FlgN is a flagellar protein, here from Vibrio, and it was the target of a 91-residue minibinder. The site was a mostly helical surface on which leucine, methionine and aromatic side chains lay among polar ones, chiefly glutamines.

Target sequence: MATSPSKVDVLKEIIRGIQHDLTLYDALYRLLLKQQHCYLSFDDSSMQEITEKLHPMIDTLHKNAKHRTALLGYLGLKQSKEGMKKLINTLPGNLKIQTATQWKELEVMVQSCHQQNQLNGQLSVSYREMLRLFGHENANDYASTKLMEL

Starting binder sequence: MIKFKLDKLKLFNLSFKEIYELVIEEVEEYLEDEEDEEEKAEKLRIFRTEFIRIYLKYIILIFYREDEEDLKKIDKEMKEQIEKLLEKVLE

Predicted starting complex, target first:
Amino acid sequence: MATSPSKVDVLKEIIRGIQHDLTLYDALYRLLLKQQHCYLSFDDSSMQEITEKLHPMIDTLHKNAKHRTALLGYLGLKQSKEGMKKLINTLPGNLKIQTATQWKELEVMVQSCHQQNQLNGQLSVSYREMLRLFGHENANDYASTKLMEL
Amino acid sequence: MIKFKLDKLKLFNLSFKEIYELVIEEVEEYLEDEEDEEEKAEKLRIFRTEFIRIYLKYIILIFYREDEEDLKKIDKEMKEQIEKLLEKVLE
């Protein structure tokens, strides 16, 4: 675009981006809980559907985080959590309190989603390993399984 | 009764395969008297399917453990669930 955005416009975009990502991470967390449930209920078709929804959501959140980091750089701040904390500390009164609260909530939600995703990964590996062991009653499946363990 | 071998073990020290082999060996011993091969196979299928669910829940509990003392409580819970499943299948 021909003109650079004002520093106020960039600041507003950062703040609105935090609020939007809170909504997206909440939806991601709910999808990850559904994925966990699919393992416990052996629902393979729902599991595939959930995986297809997870990919674009994660991609969007990655793009949003990169964009937010770039906006910090545009304001002359470190492209890091330290830069975000400095930005929040410059905000007036109640906007500072509100943004600090929302940023902390976002950090918590990011961690919650990472932990749930790690757990879902462990469930996935264990589920597939158990299916292989039960399938080894067929001679061909048994031989294939043993080669993979080497 | 059925869980004497399993009761002596710390399950959190064993792999899935080790636990499964011990458990299935005992289940097969209890099913030796079942002369109907179709009924025996169906009971084994039910046990294996539900055992997967028990083990997945065990993984979840281990993942969220607060400290190492929780491991003993989590092992006890899993042993109780395996015992209940076996009793249900043998009915």

All structures and shifts in binding described here were computed from modelled interfaces, and none was measured.

The starting binder laid its second helix along the site. Its Ile60, Phe63 and Tyr64 gathered around target Leu119, its Leu56 and Ile59 met target Leu123, and its Ile52 reached target Phe42, Met130 and Phe134. From the first helix, binder Phe16 and Tyr20 covered the target's Met130 to Phe134 region. Each variant was made from the running best, initially this design, and compared with it.

With L56K + Y64V, predicted binding was much weaker, and no reliable pose emerged. Binder Leu56 had rested among target Tyr39, Leu123 and Met130, and binder Tyr64 against target Leu119. Burying a lysine in such nonpolar surroundings was probably costly, although the smaller side chain at 64 could also have contributed. The starting design remained the running best.

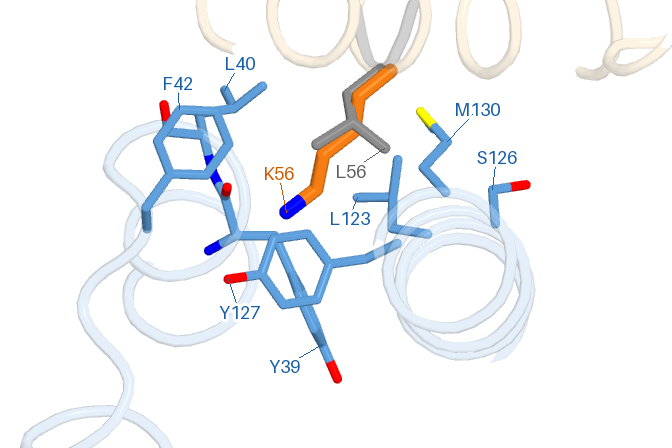
L56K near target Tyr39, Leu123 and Met130, with the variant laid onto the earlier pose, the old side chain gray, the new one orange and target residues blue. These views use one predicted model apiece and draw its polar contacts as dashes; only those that persist from model to model count as bonds in the text.

I24F improved predicted binding and became the running best. Neither isoleucine nor phenylalanine at this first-helix position touched the target consistently, so direct contacts did not explain the gain. The larger ring may have helped the binder's own helices pack together.

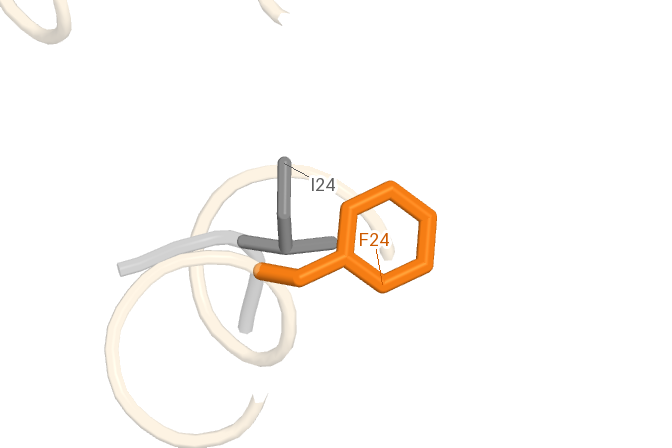
I24F, with no target residue close enough to be drawn.

The predicted effect of R53K was negative, and the change was set aside. Lysine lay against target Phe42 as arginine had, and binder Leu56 gained a contact with target Tyr127. Arginine's flat guanidinium group can pair well with an aromatic ring, but the contacts themselves showed no clear reason for the loss.

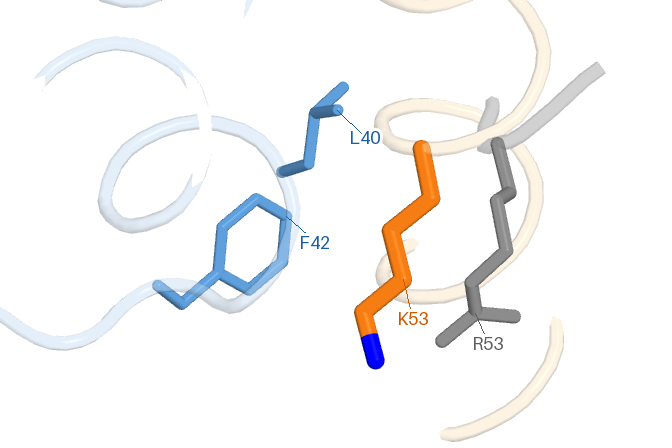
R53K beside target Leu40 and Phe42.

I60V weakened predicted binding and was not kept. Binder Ile60 had spanned target Gln36, Leu40, Leu119 and Leu123. Valine, shorter by one carbon, no longer reached Leu119, which suggested that this hydrophobic recess needed the full length of isoleucine.

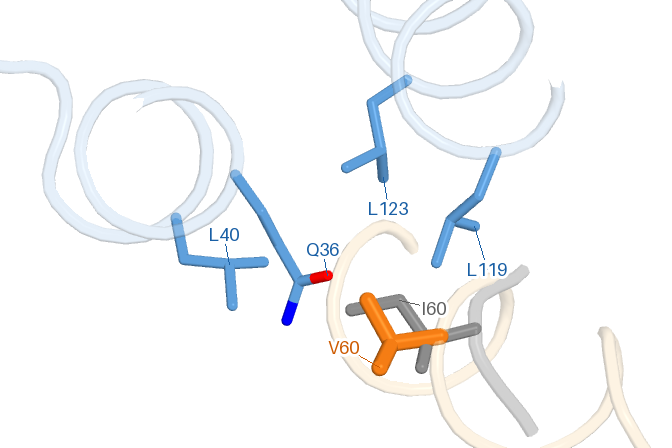
I60V among target Gln36, Leu40, Leu119 and Leu123.

For R48K + I60V, predicted binding was also reduced, and the running best stood. Lysine preserved the contact that binder Arg48 made with target Phe134, while valine again fell short of target Leu119. Binder Ile59 picked up target Gln122, but binder Phe63 lost both that residue and target Gln115. Since I60V alone had produced a comparable drop, it could account for this one.

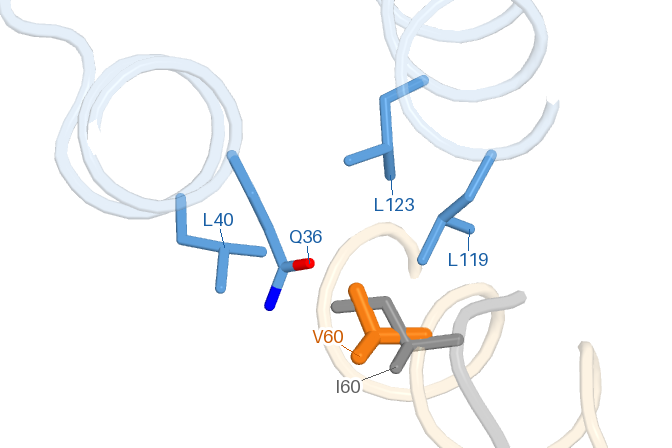
I60V, from the pair with R48K, near target Gln36, Leu40, Leu119 and Leu123.

Y64F left predicted binding essentially unchanged and was not adopted. In the running best, binder Tyr64 hydrogen-bonded to target Gln116 and leaned on target Leu119. Phenylalanine gave up the hydrogen bond, kept Leu119 and added target Gln115. The hydroxyl therefore seemed dispensable, as is common where water can take over a hydrogen bond.

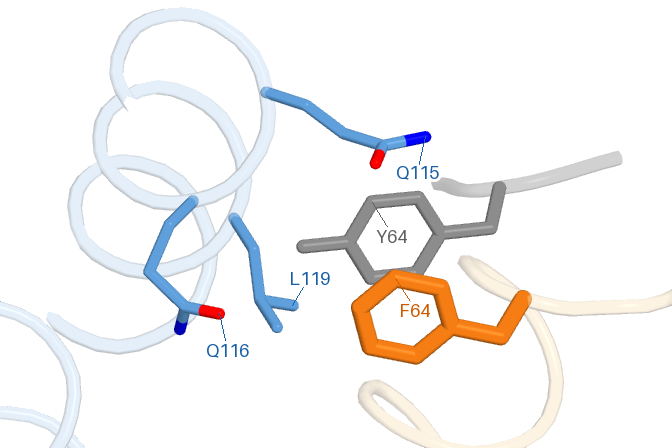
Y64F with target Gln115, Gln116 and Leu119.

L56M had a strongly negative predicted effect and was discarded. Methionine retained leucine's contacts with target Leu123 and Met130, but traded target Tyr39 for Leu40 and Tyr127. Binder Arg53 lost target Phe42 and binder Ile60 lost target Leu123, although binder Phe16 gained target Glu129. Hydrophobicity alone was evidently insufficient here: the longer, unbranched chain appeared to unsettle neighbours that the compact leucine accommodated.

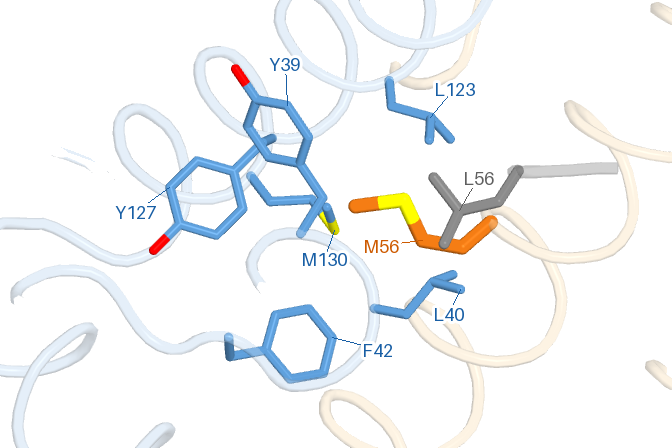
L56M among target Tyr39, Leu40, Leu123, Tyr127 and Met130.

Predicted binding fell sharply with I52M + L56E, which gave no dependable pose and was dropped. Binder Ile52 had been nestled among target Phe42, Tyr127, Met130 and Phe134, one helical turn from binder Leu56. Placing a carboxylate in this nonpolar centre was a plausible cause, in keeping with the other losses at 56, but the methionine's share could not be separated.

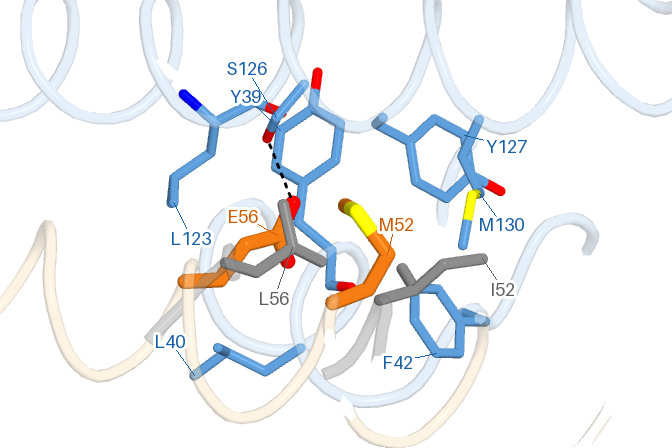
I52M + L56E near target Tyr39, Phe42, Leu123, Tyr127 and Met130.

T49V + Y55F made no appreciable difference to predicted binding, so the running best was retained. Binder residue 49 still touched target Phe42, and binder residue 55 still touched target Met130. Each change removed a hydroxyl while largely conserving shape, suggesting that these contacts relied mainly on the carbon framework.

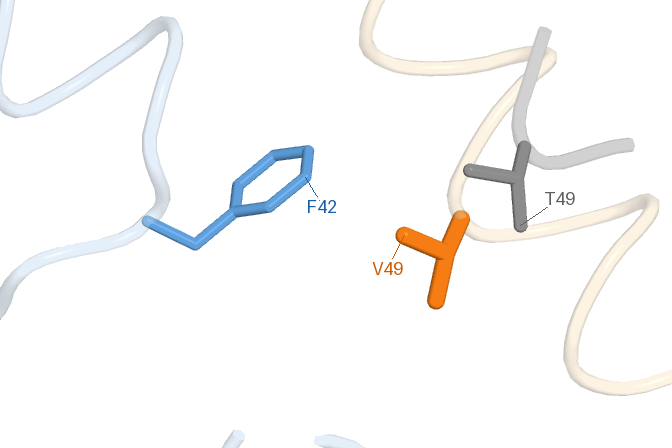
T49V next to target Phe42.

With I59M, predicted binding was weaker, and isoleucine stayed. Binder Ile59 had touched only target Leu123, whereas methionine extended to target Gln122 and Ser126 as well. The added partners were polar, and may have offered too little in return for restraining a flexible side chain.

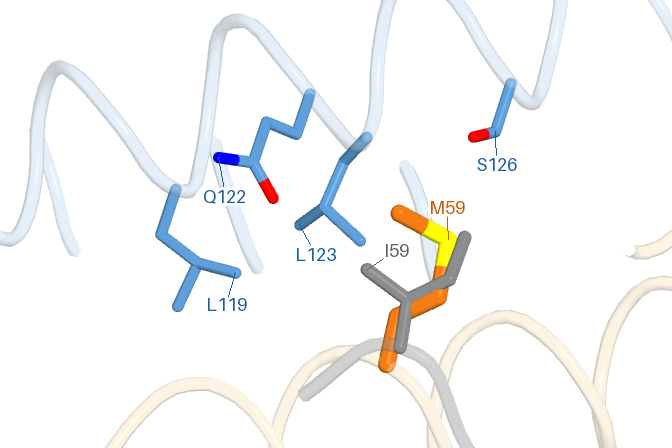
I59M facing target Gln122, Leu123 and Ser126.

F16N was about neutral for predicted binding and was not carried forward. Binder Phe16 had covered target Met130, Leu133 and Phe134; asparagine instead hydrogen-bonded to target Ser126 and Glu129. Binder Tyr20 gained a hydrogen bond to the backbone of target Leu133, binder Phe51 reached target Phe134, and binder Leu56 exchanged target Met130 for Tyr127. The new interactions apparently offset the lost aromatic packing.

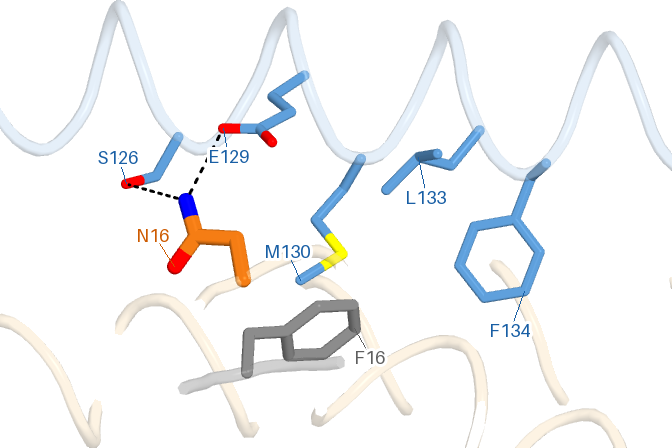
F16N with target Ser126, Glu129, Met130, Leu133 and Phe134.

R48F reduced predicted binding and was rejected. The new ring met target Phe134, as arginine had, but binder Tyr20 and Ile52 both lost their contacts with that residue. Farther away, target Gln115 passed from binder Phe63 to Tyr64. A rigid ring at 48 may have crowded out other partners of Phe134 where a flexible chain left them room.

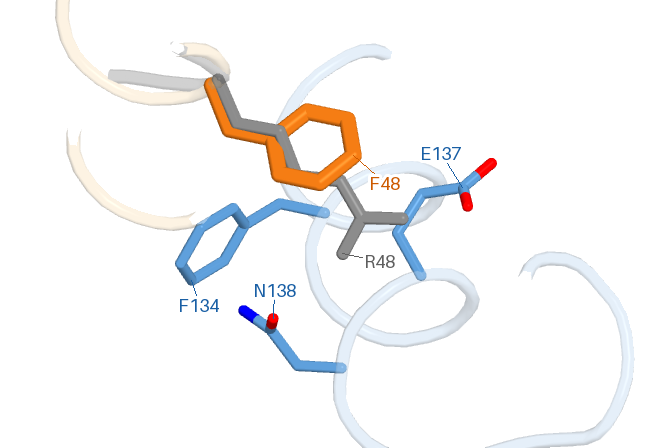
R48F near target Phe134, Glu137 and Asn138, with the old binder laid onto the new pose.

For F16Q + R53K, predicted binding was stronger, and the pair entered the running best alongside I24F. In place of the phenylalanine's purely nonpolar contacts, binder Gln16 hydrogen-bonded to both the side chain and backbone of target Ser126, while lying against target Glu129 and Met130. Binder Lys53 kept target Phe42. Binder Phe24 now reached target Phe134, binder Phe51 met target Met130, and binder Leu56 moved from Met130 to target Tyr127.

Glutamine's extra methylene may have let it combine hydrogen bonding with the Met130 contact that asparagine had missed. R53K alone had been unfavorable, which pointed toward the glutamine, but F16Q was never tested alone and the gain could be assigned only to the pair.

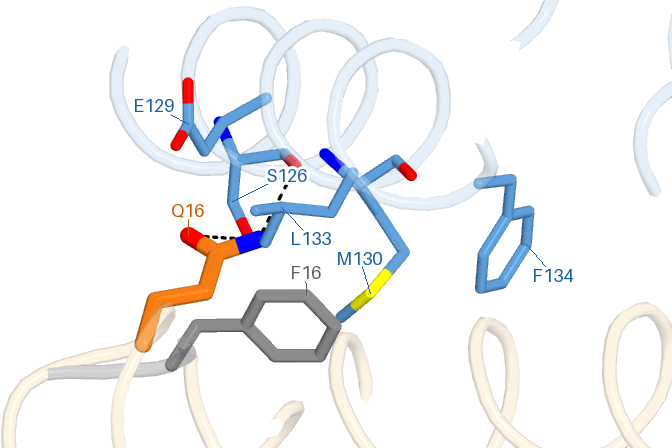
F16Q with target Ser126, Glu129, Met130, Leu133 and Phe134.

Applied to this new running best, R48K + I60V greatly reduced predicted binding and was not kept. The pose shifted, and binder residue 48 left target Phe134 to form a salt bridge with target Glu137. Valine at 60 lost target Gln36 and Leu119. Binder Gln16 came away from target Glu129 and Met130, and binder Tyr20 from target Phe134. The salt bridge and a few other new contacts apparently could not make up for loosening at both ends of the interface.

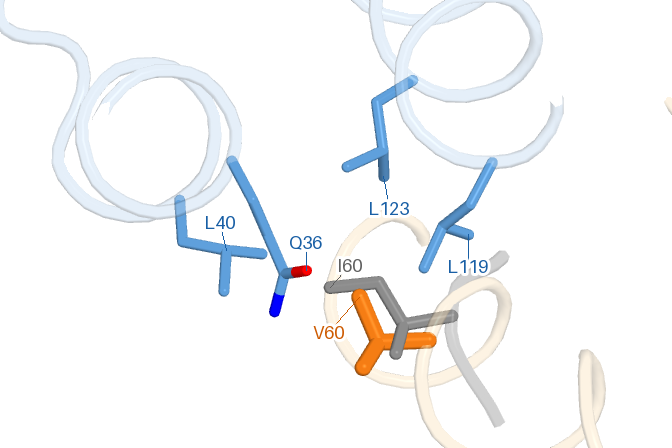
I60V, again paired with R48K, near target Gln36, Leu40, Leu119 and Leu123.

R48K + Y64N left predicted binding much as it was, and the running best held. Binder Lys48 stayed on target Phe134, while binder Asn64 gave up tyrosine's contact with target Leu119 and only grazed target Gln115. Unless the two effects cancelled, lysine was an adequate substitute at 48 and the ring at 64 mattered little. That also made L56K the likelier source of the loss in L56K + Y64V.

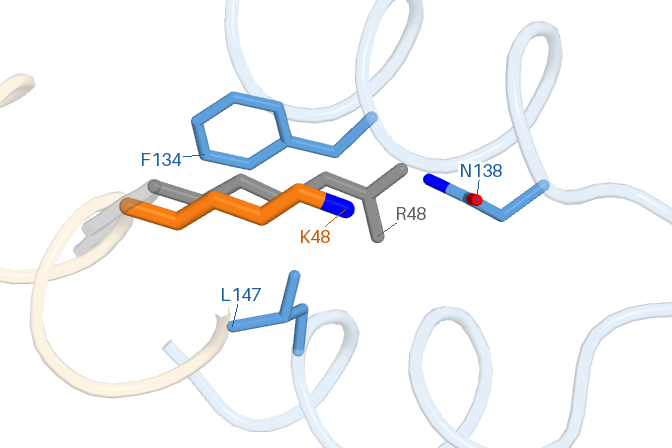
R48K near target Phe134, Asn138 and Leu147.

The predicted effect of K17F + R48L was heavily negative, with no trustworthy pose, and neither change was retained. Binder Lys17 had lain against target Leu133, and binder Arg48 against target Phe134. Long charged side chains can pack with their stems while leaving their tips in water, which neither replacement could do. This fitted the result for R48F, though the two changes could not be disentangled.

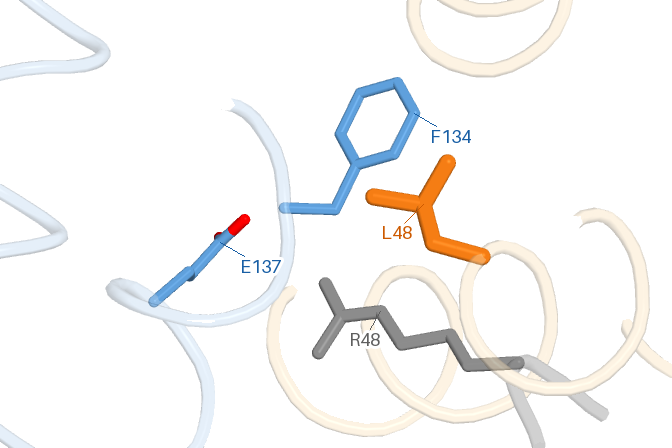
R48L near target Phe134 and Glu137.

I60V alone, on the running best that now contained Gln16 and Lys53, made predicted binding far weaker and was again discarded. Valine kept target Gln36, Leu40 and Leu123 but missed target Leu119, which binder Tyr64 also lost. Binder Leu56 gained target Phe42, to no evident benefit. The lost reach from position 60 to Leu119 was common to every I60V variant, making it a likely cause.

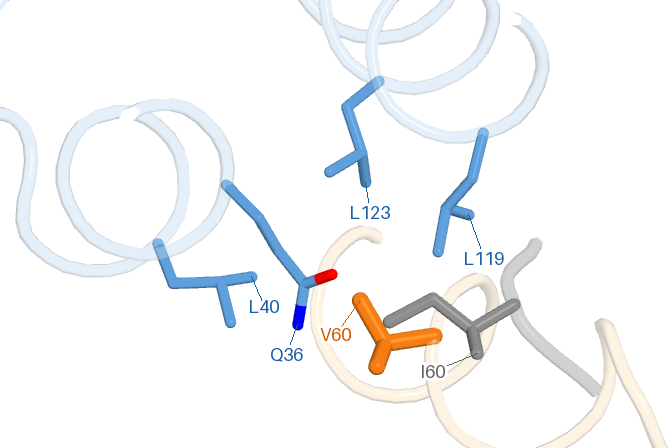
I60V as a single change, among target Gln36, Leu40, Leu119 and Leu123.

With Q16E + I60L, predicted binding was greatly reduced, leaving the running best in place. Binder Glu16 kept the packing contacts and the hydrogen bond to the side chain of target Ser126, but lost the bond to its backbone. Unlike an amide, a carboxylate cannot donate a hydrogen bond, and its charge lay close to target Glu129. Binder Leu60 touched only target Gln36, abandoning all the leucines that isoleucine had met, and binder Phe24 lost target Phe134. Either change could have been responsible.

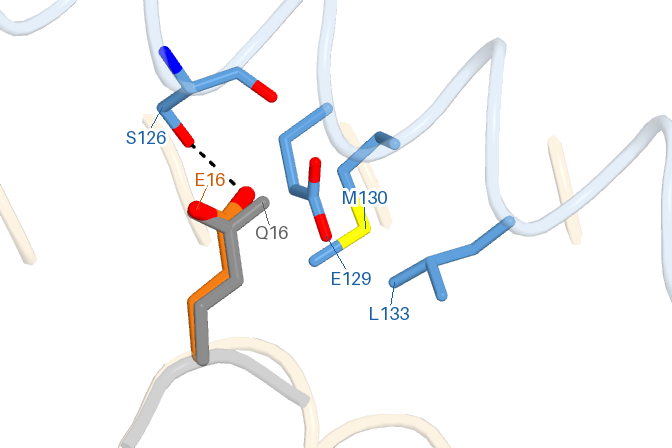
Q16E with target Ser126, Glu129, Met130 and Leu133.

The best design overall carried F16Q + I24F + R53K. Its predicted binding was much stronger than that of the starting design, and its interface was modelled with confidence.

Final binder sequence: MIKFKLDKLKLFNLSQKEIYELVFEEVEEYLEDEEDEEEKAEKLRIFRTEFIKIYLKYIILIFYREDEEDLKKIDKEMKEQIEKLLEKVLE

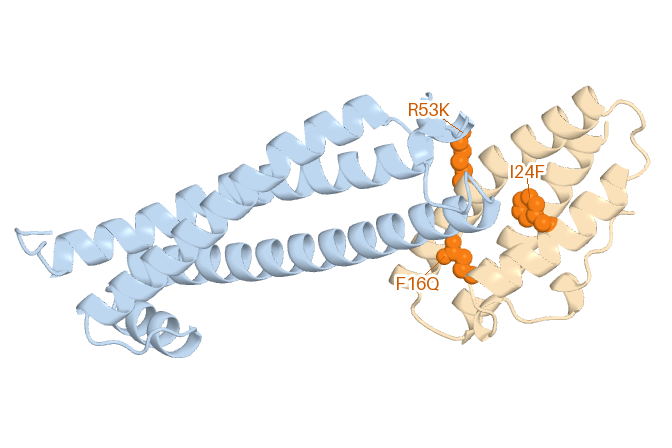
The final complex, with the target pale blue, the binder pale orange and the side chains that differ from the start as orange spheres.

The predictions favored a closely fitted row of branched hydrophobic side chains on the binder's second helix. Leu56 suited target Tyr39, Leu123 and Tyr127, and Ile60 suited the recess formed by target Gln36, Leu40, Leu119 and Leu123. Ile59 was preferred to methionine beside target Leu123. Binder Ile52 and Phe63 also made broad contacts, though neither was changed alone. On the first helix, the favored design had an aromatic ring at 24 and a neutral amide at 16 that hydrogen-bonded to target Ser126 while touching target Met130, the latter in combination with Lys53. A long basic side chain suited binder position 48 beside target Phe134, whereas position 64 and the hydroxyls at 49 and 55 appeared more forgiving.

The predictions argued against charge or methionine at binder position 56, shortening at 60, and hydrophobic replacements at 48. Leucine at 60 and glutamate at 16 were also suspect, though tried only together. At the centre of this site, the shape of a side chain appeared to matter as much as its hydrophobicity.